# Side-chain replacements in a nanobody against a putative viral repair and recombination protein

A largely helical surface that mixes greasy side chains with charged ones poses a double problem: a binder has to cover the nonpolar patches without stranding the neighbouring charges away from water. Here that surface belonged to a putative repair and recombination protein from Caudoviricetes, and the binder was a nanobody.

Target sequence: MDLKTIQDWWKEDSKIDEVLLDESSLKIPRLHQKYLTLYNEFTIGQKRKAQQLKKLRHSKYLYYSGKADPQIYVANPFPHRLLKTDVQEWIGVDDEVAAVEMELEYYNTTVAALDNILKQIHQMSFNIKNAIEWRKFTSGG

Starting nanobody: QVQLQESGGGLVQPGGSLRLSCAASGTTERLILMGWYRQAPGKERELVASILSSDAAFYAESVEGRFTISRDNVKNTLYLQMNSLKPEDTAMYYCRDYERQSWGQGTQVTVSS

In silico complex, binder last:
């Protein structure tokens, strides 16, 4: 599920049938459940990935500081002694850290889009109610 | 680096069935968010089905009721069971790992009499 798919789905789901306003209103709970299910799944994944990143950065802090388990240095030699101020810079350019940061960014952008869609679904009920009131006013009823 | 390999495509008559597989390698992590896409000649790649961490599935309207997405978490393998195939299902089918933005190379499905 990517941002384009979510945007394409919302483009169709956000359409209001001006002729069948009552039917448009009745689909709101189904739309809310659809996007709430996605939001909950991605929020859980976002939290899991953020914890993974936190653990990875701590592990890299130990590694670049020379304080990791000796077996790690056998597999991945690091023949440098860094000043404390340099350790954070090396973590910042570490390829594994960067990969997990990009995975977290996928969750961040997706959750933000879904949060915005859920807010628009709430507003959609209000917009449908206003359209119904306008029709009653213009038809004398 | 995740590597995805699709298989199970082929030529089938209308009304027939195929089962696509997508094997994941190059990672020890469980792949959580996966999907199938397809691309017909001259068209954009489109979502066919997605599976969430809860195994909840989402389908494109054109395939709902005919296709079923599933997975085997032990083998890190994603499946697409395609039933009641139609000529308009003819496309290159791709597997995707959403977290890593990785794509497979594709497997061709051709539905013709």
């Amino acid at each position: 599920m990517d941002l384009k798919t979510i945007q394409d789905w919302w483009k169709e789901d956000s359409k209001i049938d001006e002729v069948l306003l009552d039917e448009s209103s009745l689909k709101i709970p189904r739309l809310h459940q659809k996007y709430l299910t996605l939001y909950n799944e991605f929020t859980i994944g976002q939290k899991r990935k953020a914890q993974q990143l936190k653990k990875l950065r701590h592990s890299k802090y130990l590694y670049y500081s020379g304080k990791a388990d000796p077996q790690i240095y056998v597999a991945n030699p690091f023949p440098h002694r860094l000043l404390k101020t340099d350790v954070q810079e090396w973590i910042g350019v570490d390829d594994e850290v960067a990969a997990v940061e990009m995975e977290l960014e996928y969750y961040n952008t997706t959750v933000a889009a879904l949060d915005n869609i859920l807010k628009q679904i709430h507003q959609m009920s209000f917009n449908i109610k206003n359209a119904i009131e306008w029709r009653k006013f213009t038809s004398g009823g | 680096q995740v590597q995805l390999q699709e298989s199970g495509g082929g030529l089938v008559q209308p009304g027939g069935s195929l089962r696509l597989s997508c094997a994941a390698s190059g990672t020890t992590e469980r792949l959580i968010l996966m999907g199938w896409y397809r691309q017909a000649p001259g068209k954009e790649r489109e979502l066919v089905a997605s599976i969430l961490s809860s195994d909840a599935a989402f389908y494109a309207e054109s395939v709902e009721g005919r296709f079923t997405i599933s997975r085997d978490n032990v083998k890190n393998t994603l499946y697409l069971q395609m039933n009641s195939l139609k000529p308009e299902d003819t496309a290159m089918y791709y597997c995707r790992d959403y977290e890593r933005q990785s794509w497979g190379q594709g497997t061709q499905v051709t539905v013709s009499s």

Nothing was measured, and every structure and binding outcome below was computed. Numbering runs sequentially along each chain and follows no antibody scheme. Each round changed the nanobody and compared it with the reference, meaning the best design so far, initially the starting sequence.

## Round 1: L33M + F58W

The L33M + F58W variant was predicted to lose much strength against the reference. L33 in CDR1 had rested against target F42, Y106 and Y107, while F58 in CDR2 covered target W9 and L38. The variant had no reliable binding pose. Both replacements stayed hydrophobic, so methionine's flexibility or tryptophan's bulk may have spoiled the fit.

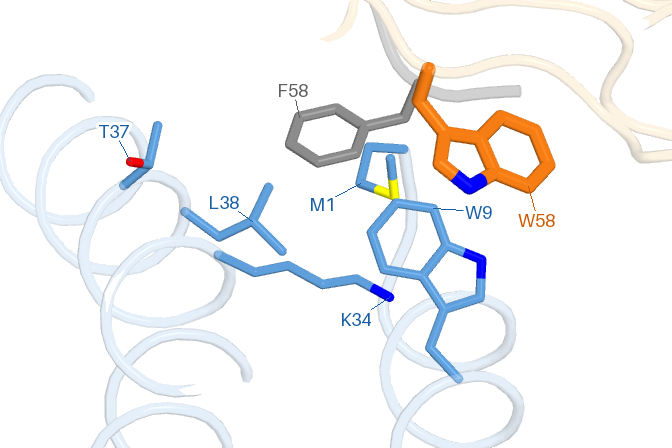
F58W near target M1, W9, K34, T37 and L38, with the old side chain gray, the new one orange and target residues blue. These views use one predicted model apiece and draw its polar contacts as dashes; the discussion ignores those that don't recur across predictions.

## Round 2: L31I + Y98F

Modelling of L31I + Y98F indicated severely impaired binding. L31 in CDR1 had no consistent target partner, but Y98 in CDR3 had touched target M1 and Y106 and hydrogen-bonded to the M1 backbone. No dependable pose emerged. Phenylalanine lacks tyrosine's hydroxyl, making loss of that bond a plausible cause, though it was not tested alone.

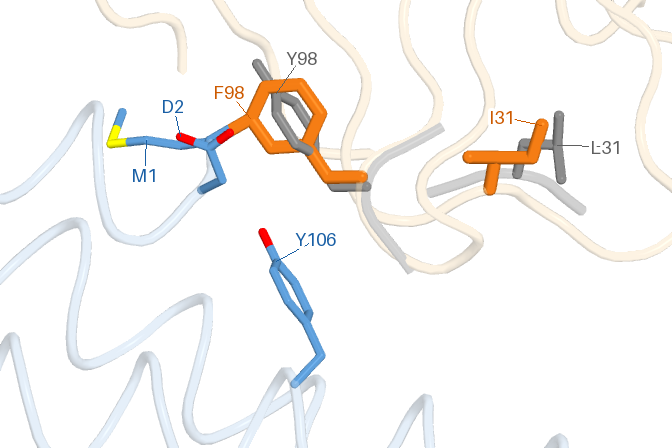
Y98F and L31I, shown with target M1, D2 and Y106.

## Round 3: S53V + S54F

S53V + S54F left the nanobody a far weaker predicted binder. Both CDR2 serines had hydrogen-bonded to target E41, with S53 also using its backbone. The variant could not be placed with confidence. Valine and phenylalanine offer a carboxylate no side-chain donor, so they probably crowded it without satisfying it.

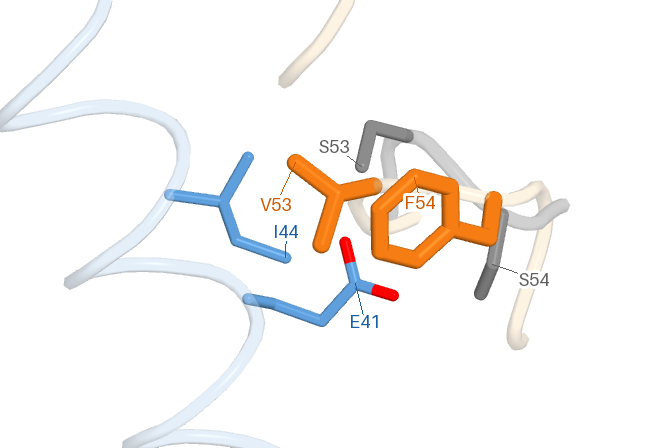
S53V and S54F laid onto the earlier design's pose, beside target E41 and I44.

## Round 4: L33D + R96F

With L33D + R96F, the nanobody was expected to hold the target much less firmly. R96 in CDR3 had formed a salt bridge with target D2, which phenylalanine cannot do, and aspartate put a charge where L33 had met aromatic rings. Either change could account for the absence of a credible pose.

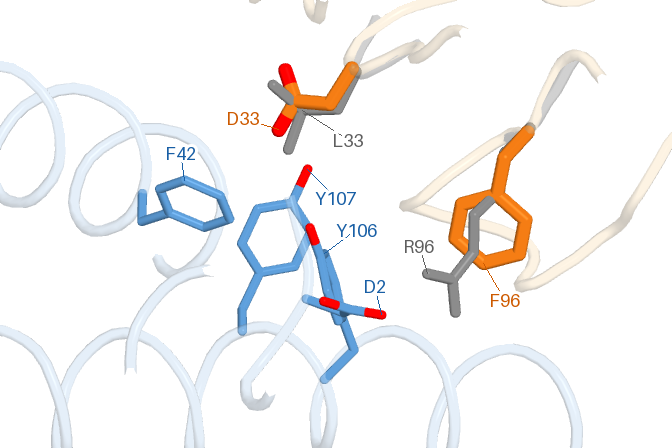
L33D and R96F superimposed on the earlier pose, with target D2, F42, Y106 and Y107.

## Round 5: L52P + F58Y

L52P + F58Y sharply weakened predicted affinity. L52 in CDR2 had leaned on target E41, and F58 on target W9 and L38, but the variant's placement was uncertain. Proline may have distorted the loop, or tyrosine's hydroxyl may have been awkward beside the nonpolar patch.

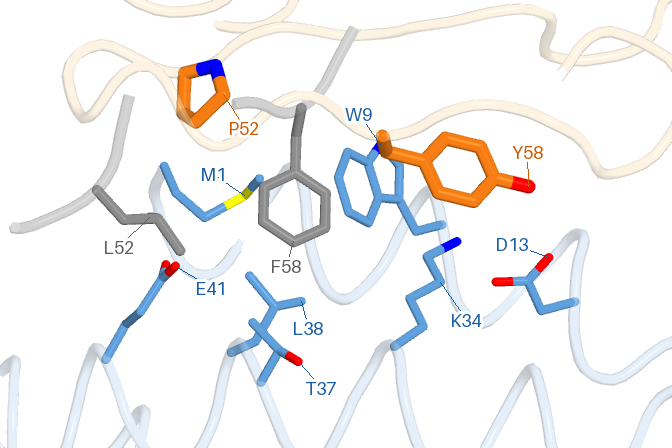
F58Y and L52P among target residues including W9, L38 and E41.

## Round 6: I32Y + L33P

Under I32Y + L33P, the modelled interaction was strongly disfavoured. I32 in CDR1 had lain along target R48, next to L33 and its aromatic partners. No trustworthy pose remained. Proline restricts the backbone and removes an amide hydrogen, so a reshaped CDR1 could have masked whatever tyrosine offered.

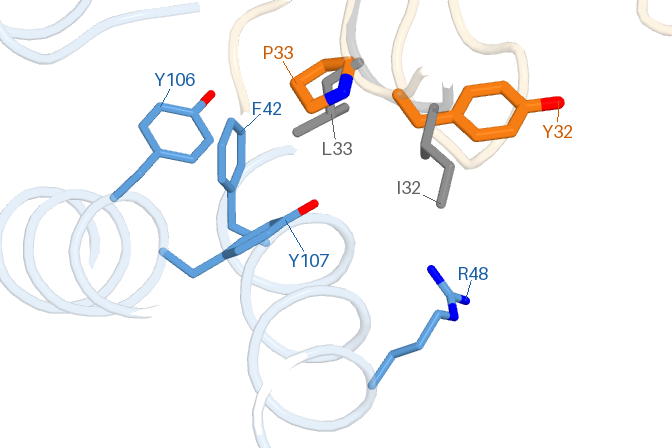
L33P and I32Y overlaid on the earlier pose, near target F42, R48, Y106 and Y107.

## Round 7: L33D + L52F

The L33D + L52F variant lost a great deal of computed strength against the reference, still the starting design. Without a settled pose, neither new residue could be assigned partners to succeed those of L33 (target F42, Y106 and Y107) and L52 (target E41). Aspartate, shared with round 4, was the natural suspect, since burying a carboxylate is costly.

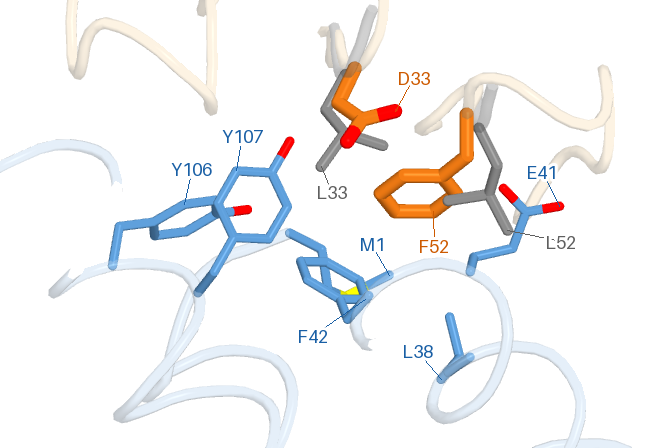
L52F and L33D placed on the earlier pose, with target residues including L38, E41, F42 and Y107.

## Round 8: I32F + L52F

For I32F + L52F, the model indicated greatly improved binding. Where I32 had reached only target R48, F32 also met G45 and Y107. Glycine has no side chain, so it can leave room for a ring to lie against a helix. F52 kept the contact with target E41 and extended to L38 and F42.

Elsewhere, binder Y37 gained a hydrogen bond to the target M1 backbone, and binder A56 settled against target E41. Binder L33 lost target Y106 and Y107, and binder S53 lost a hydrogen bond to E41. Broader nonpolar coverage probably outweighed those losses, though neither ring can be credited alone. The result also strengthened the case against L33D in round 7. This variant became the reference.

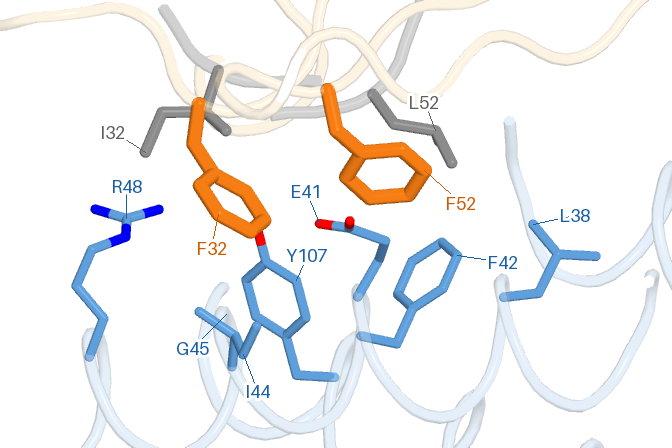
I32F and L52F with target L38, E41, F42, I44, G45, R48 and Y107.

## Round 9: F32S + A56R

F32S + A56R made the nanobody a much weaker binder in the prediction. Serine removed the ring spanning target G45, R48 and Y107, and no convincing pose was found. Arginine in CDR2 might seem a good partner for target E41, but alanine had already been touching that residue, so space may have been short.

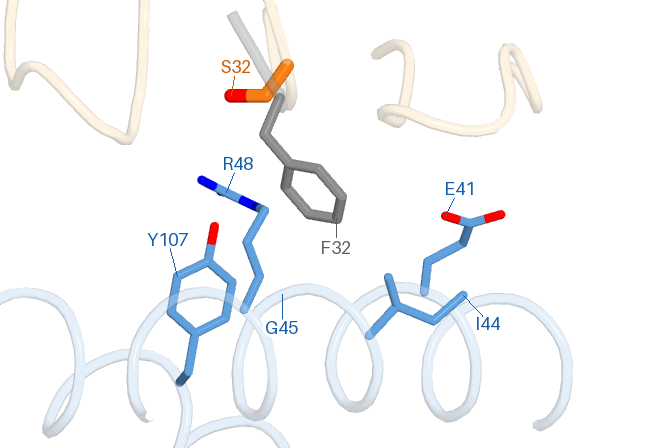
F32S laid onto the earlier pose, facing target E41, I44, G45, R48 and Y107.

## Round 10: L31I + Q101K

With L31I + Q101K, the nanobody was predicted to hold the target more firmly. Neither position 31 in CDR1 nor position 101 in CDR3 made a lasting target contact before or after. Binder L47, in the framework, lost its contact with target T5, and the salt bridge from binder R96 to target D2 disappeared, so the contacts did not explain the gain.

Both replacements were carried into the new reference. Tolerance of I31 here pointed further toward Y98F as the problem in round 2, although the backgrounds differed.

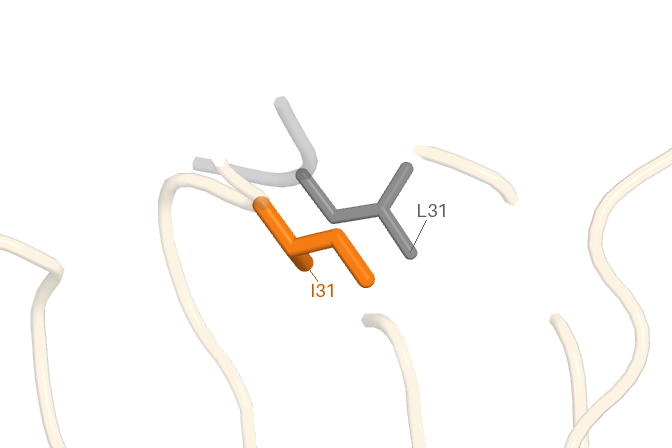
L31I, with no target residue close enough to be drawn.

## Round 11: S54R + Y59H

S54R + Y59H greatly reduced the expected affinity. S54 had hydrogen-bonded to target E41, whereas Y59 in CDR2 only grazed target W9. The variant found no reliable pose. Arginine can pair with glutamate, but its long side chain may not have fitted where serine did, and histidine's part was unresolved.

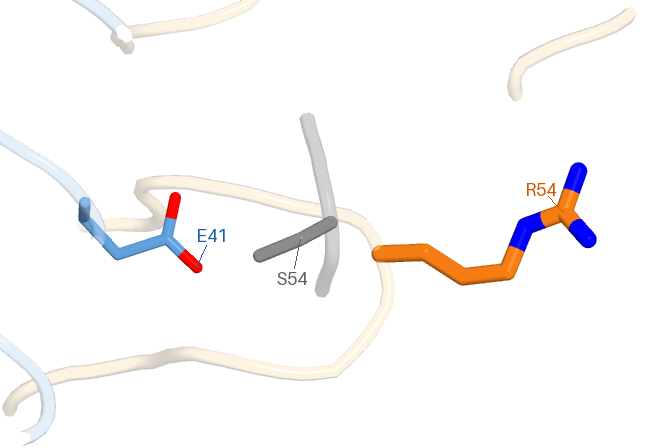
S54R overlaid on the earlier pose, next to target E41.

## Round 12: A56P + Y98V

Under A56P + Y98V, interaction was predicted to be heavily disfavoured. A56 had sat against target E41, while Y98 both touched target M1 and bonded to its backbone. No pose could be trusted. Valine lacks the ring as well as the hydroxyl, and proline could have strained CDR2.

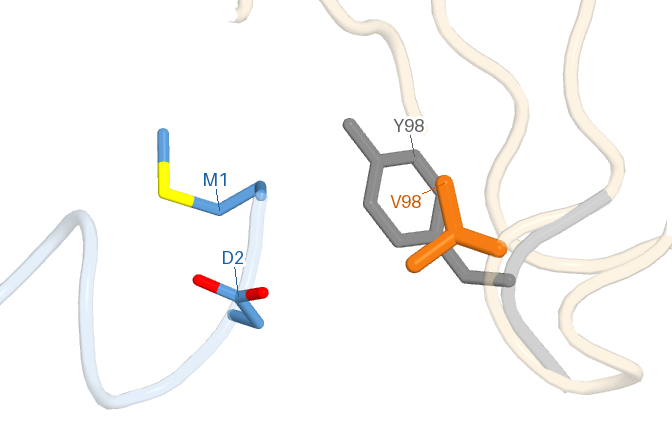
Y98V superimposed on the earlier pose, near target M1 and D2.

## Round 13: L33I + F58D

The L33I + F58D variant fell far below the reference in modelled strength. Binder position 33 exchanged its contact with target M1 for F42. F58 had by now spread across target M1, W9, K34, T37 and L38, of which D58 retained only W9.

New contacts from binder L47 to target T5 and from binder E99 to target Y107 did not compensate. Trading a broad ring for a short, charged side chain probably did much of the damage, though L33I may have contributed.

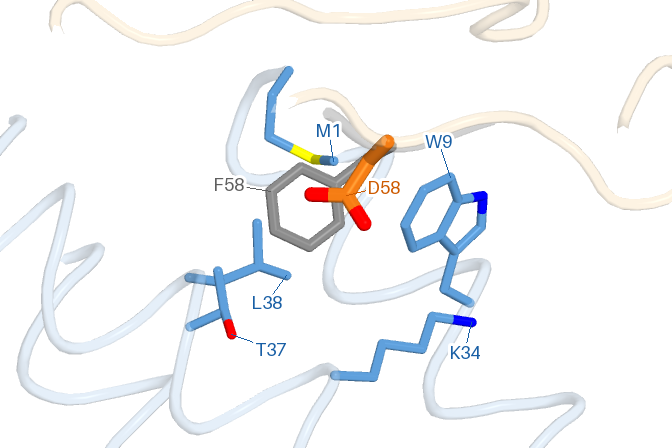
F58D with target M1, W9, K34, T37 and L38.

## Round 14: F32L + S54T

The prediction for F32L + S54T was badly impaired binding. In the reference, F32 covered target I44, G45, R48 and Y107, and S54 bonded to target E41. Although both replacements look conservative, the pose became uncertain. Leucine lacks a flat face, and threonine's extra methyl may have misdirected its hydroxyl.

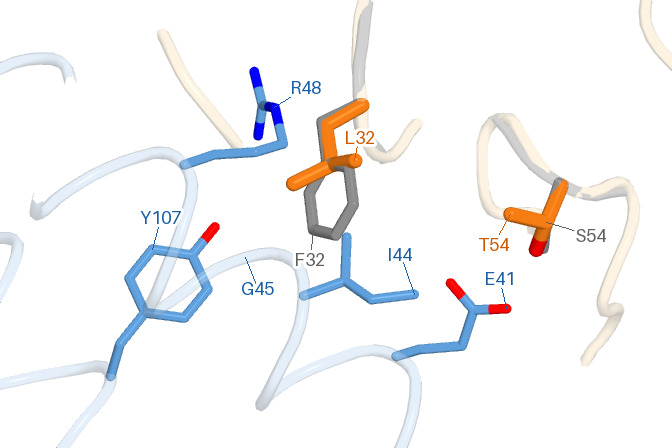
F32L and S54T placed on the earlier pose, with target E41, I44, G45, R48 and Y107.

## Round 15: L33W + S50D

L33W + S50D left a far weaker predicted binder. Both L33 and S50, in CDR2, had touched target M1, and S50 had hydrogen-bonded to its backbone. No dependable pose resulted. Tryptophan may have overfilled the space, while aspartate would bring a negative charge near target D2.

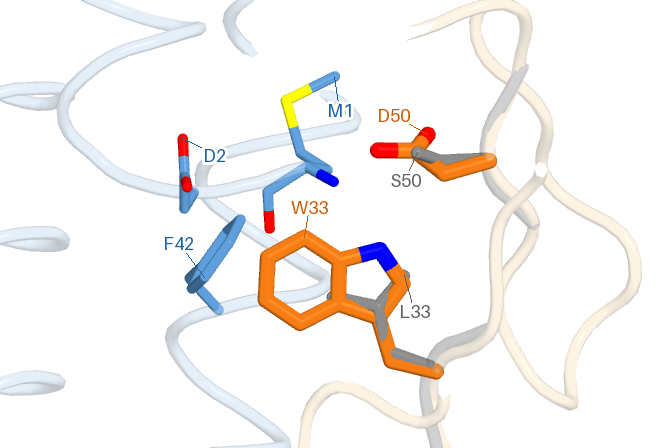
L33W and S50D laid onto the earlier pose, near target M1, D2 and F42.

## What this target wants from a binder

The best design overall was the round 10 reference, carrying L31I + I32F + L52F + Q101K. Its predicted binding was far better than the starting design's, with a confidently modelled interface.

Final nanobody: QVQLQESGGGLVQPGGSLRLSCAASGTTERIFLMGWYRQAPGKERELVASIFSSDAAFYAESVEGRFTISRDNVKNTLYLQMNSLKPEDTAMYYCRDYERKSWGQGTQVTVSS

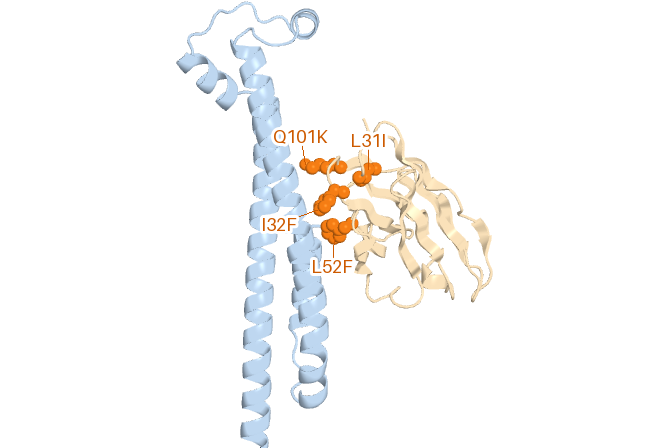
The whole final complex, with the target pale blue, the binder pale orange and side chains that differ from the start as orange spheres.

The predictions favour phenylalanines spread across the helical surface: binder F32 over target I44, G45, R48 and Y107, F52 over target L38, E41 and F42, and F58 over target M1, W9, K34, T37 and L38. Binder L47 adds nonpolar contact with target W9.

They also favour small residues around target E41, with binder S54 supplying a hydrogen bond and A56 a close contact. Target M1 is best served by binder L33 against it and by S50 and Y98 bonding to its backbone. The acidic binder E99 suits target R48 and K49, forming salt bridges there while hydrogen-bonding to target Y107.

The predictions argue against aspartate at binder positions 33, 50 or 58, proline at 33, 52 or 56, extra bulk at 54, a smaller residue at 32 and loss of the hydroxyl at 98. Every replacement was tested as part of a pair, so these preferences remain inferences.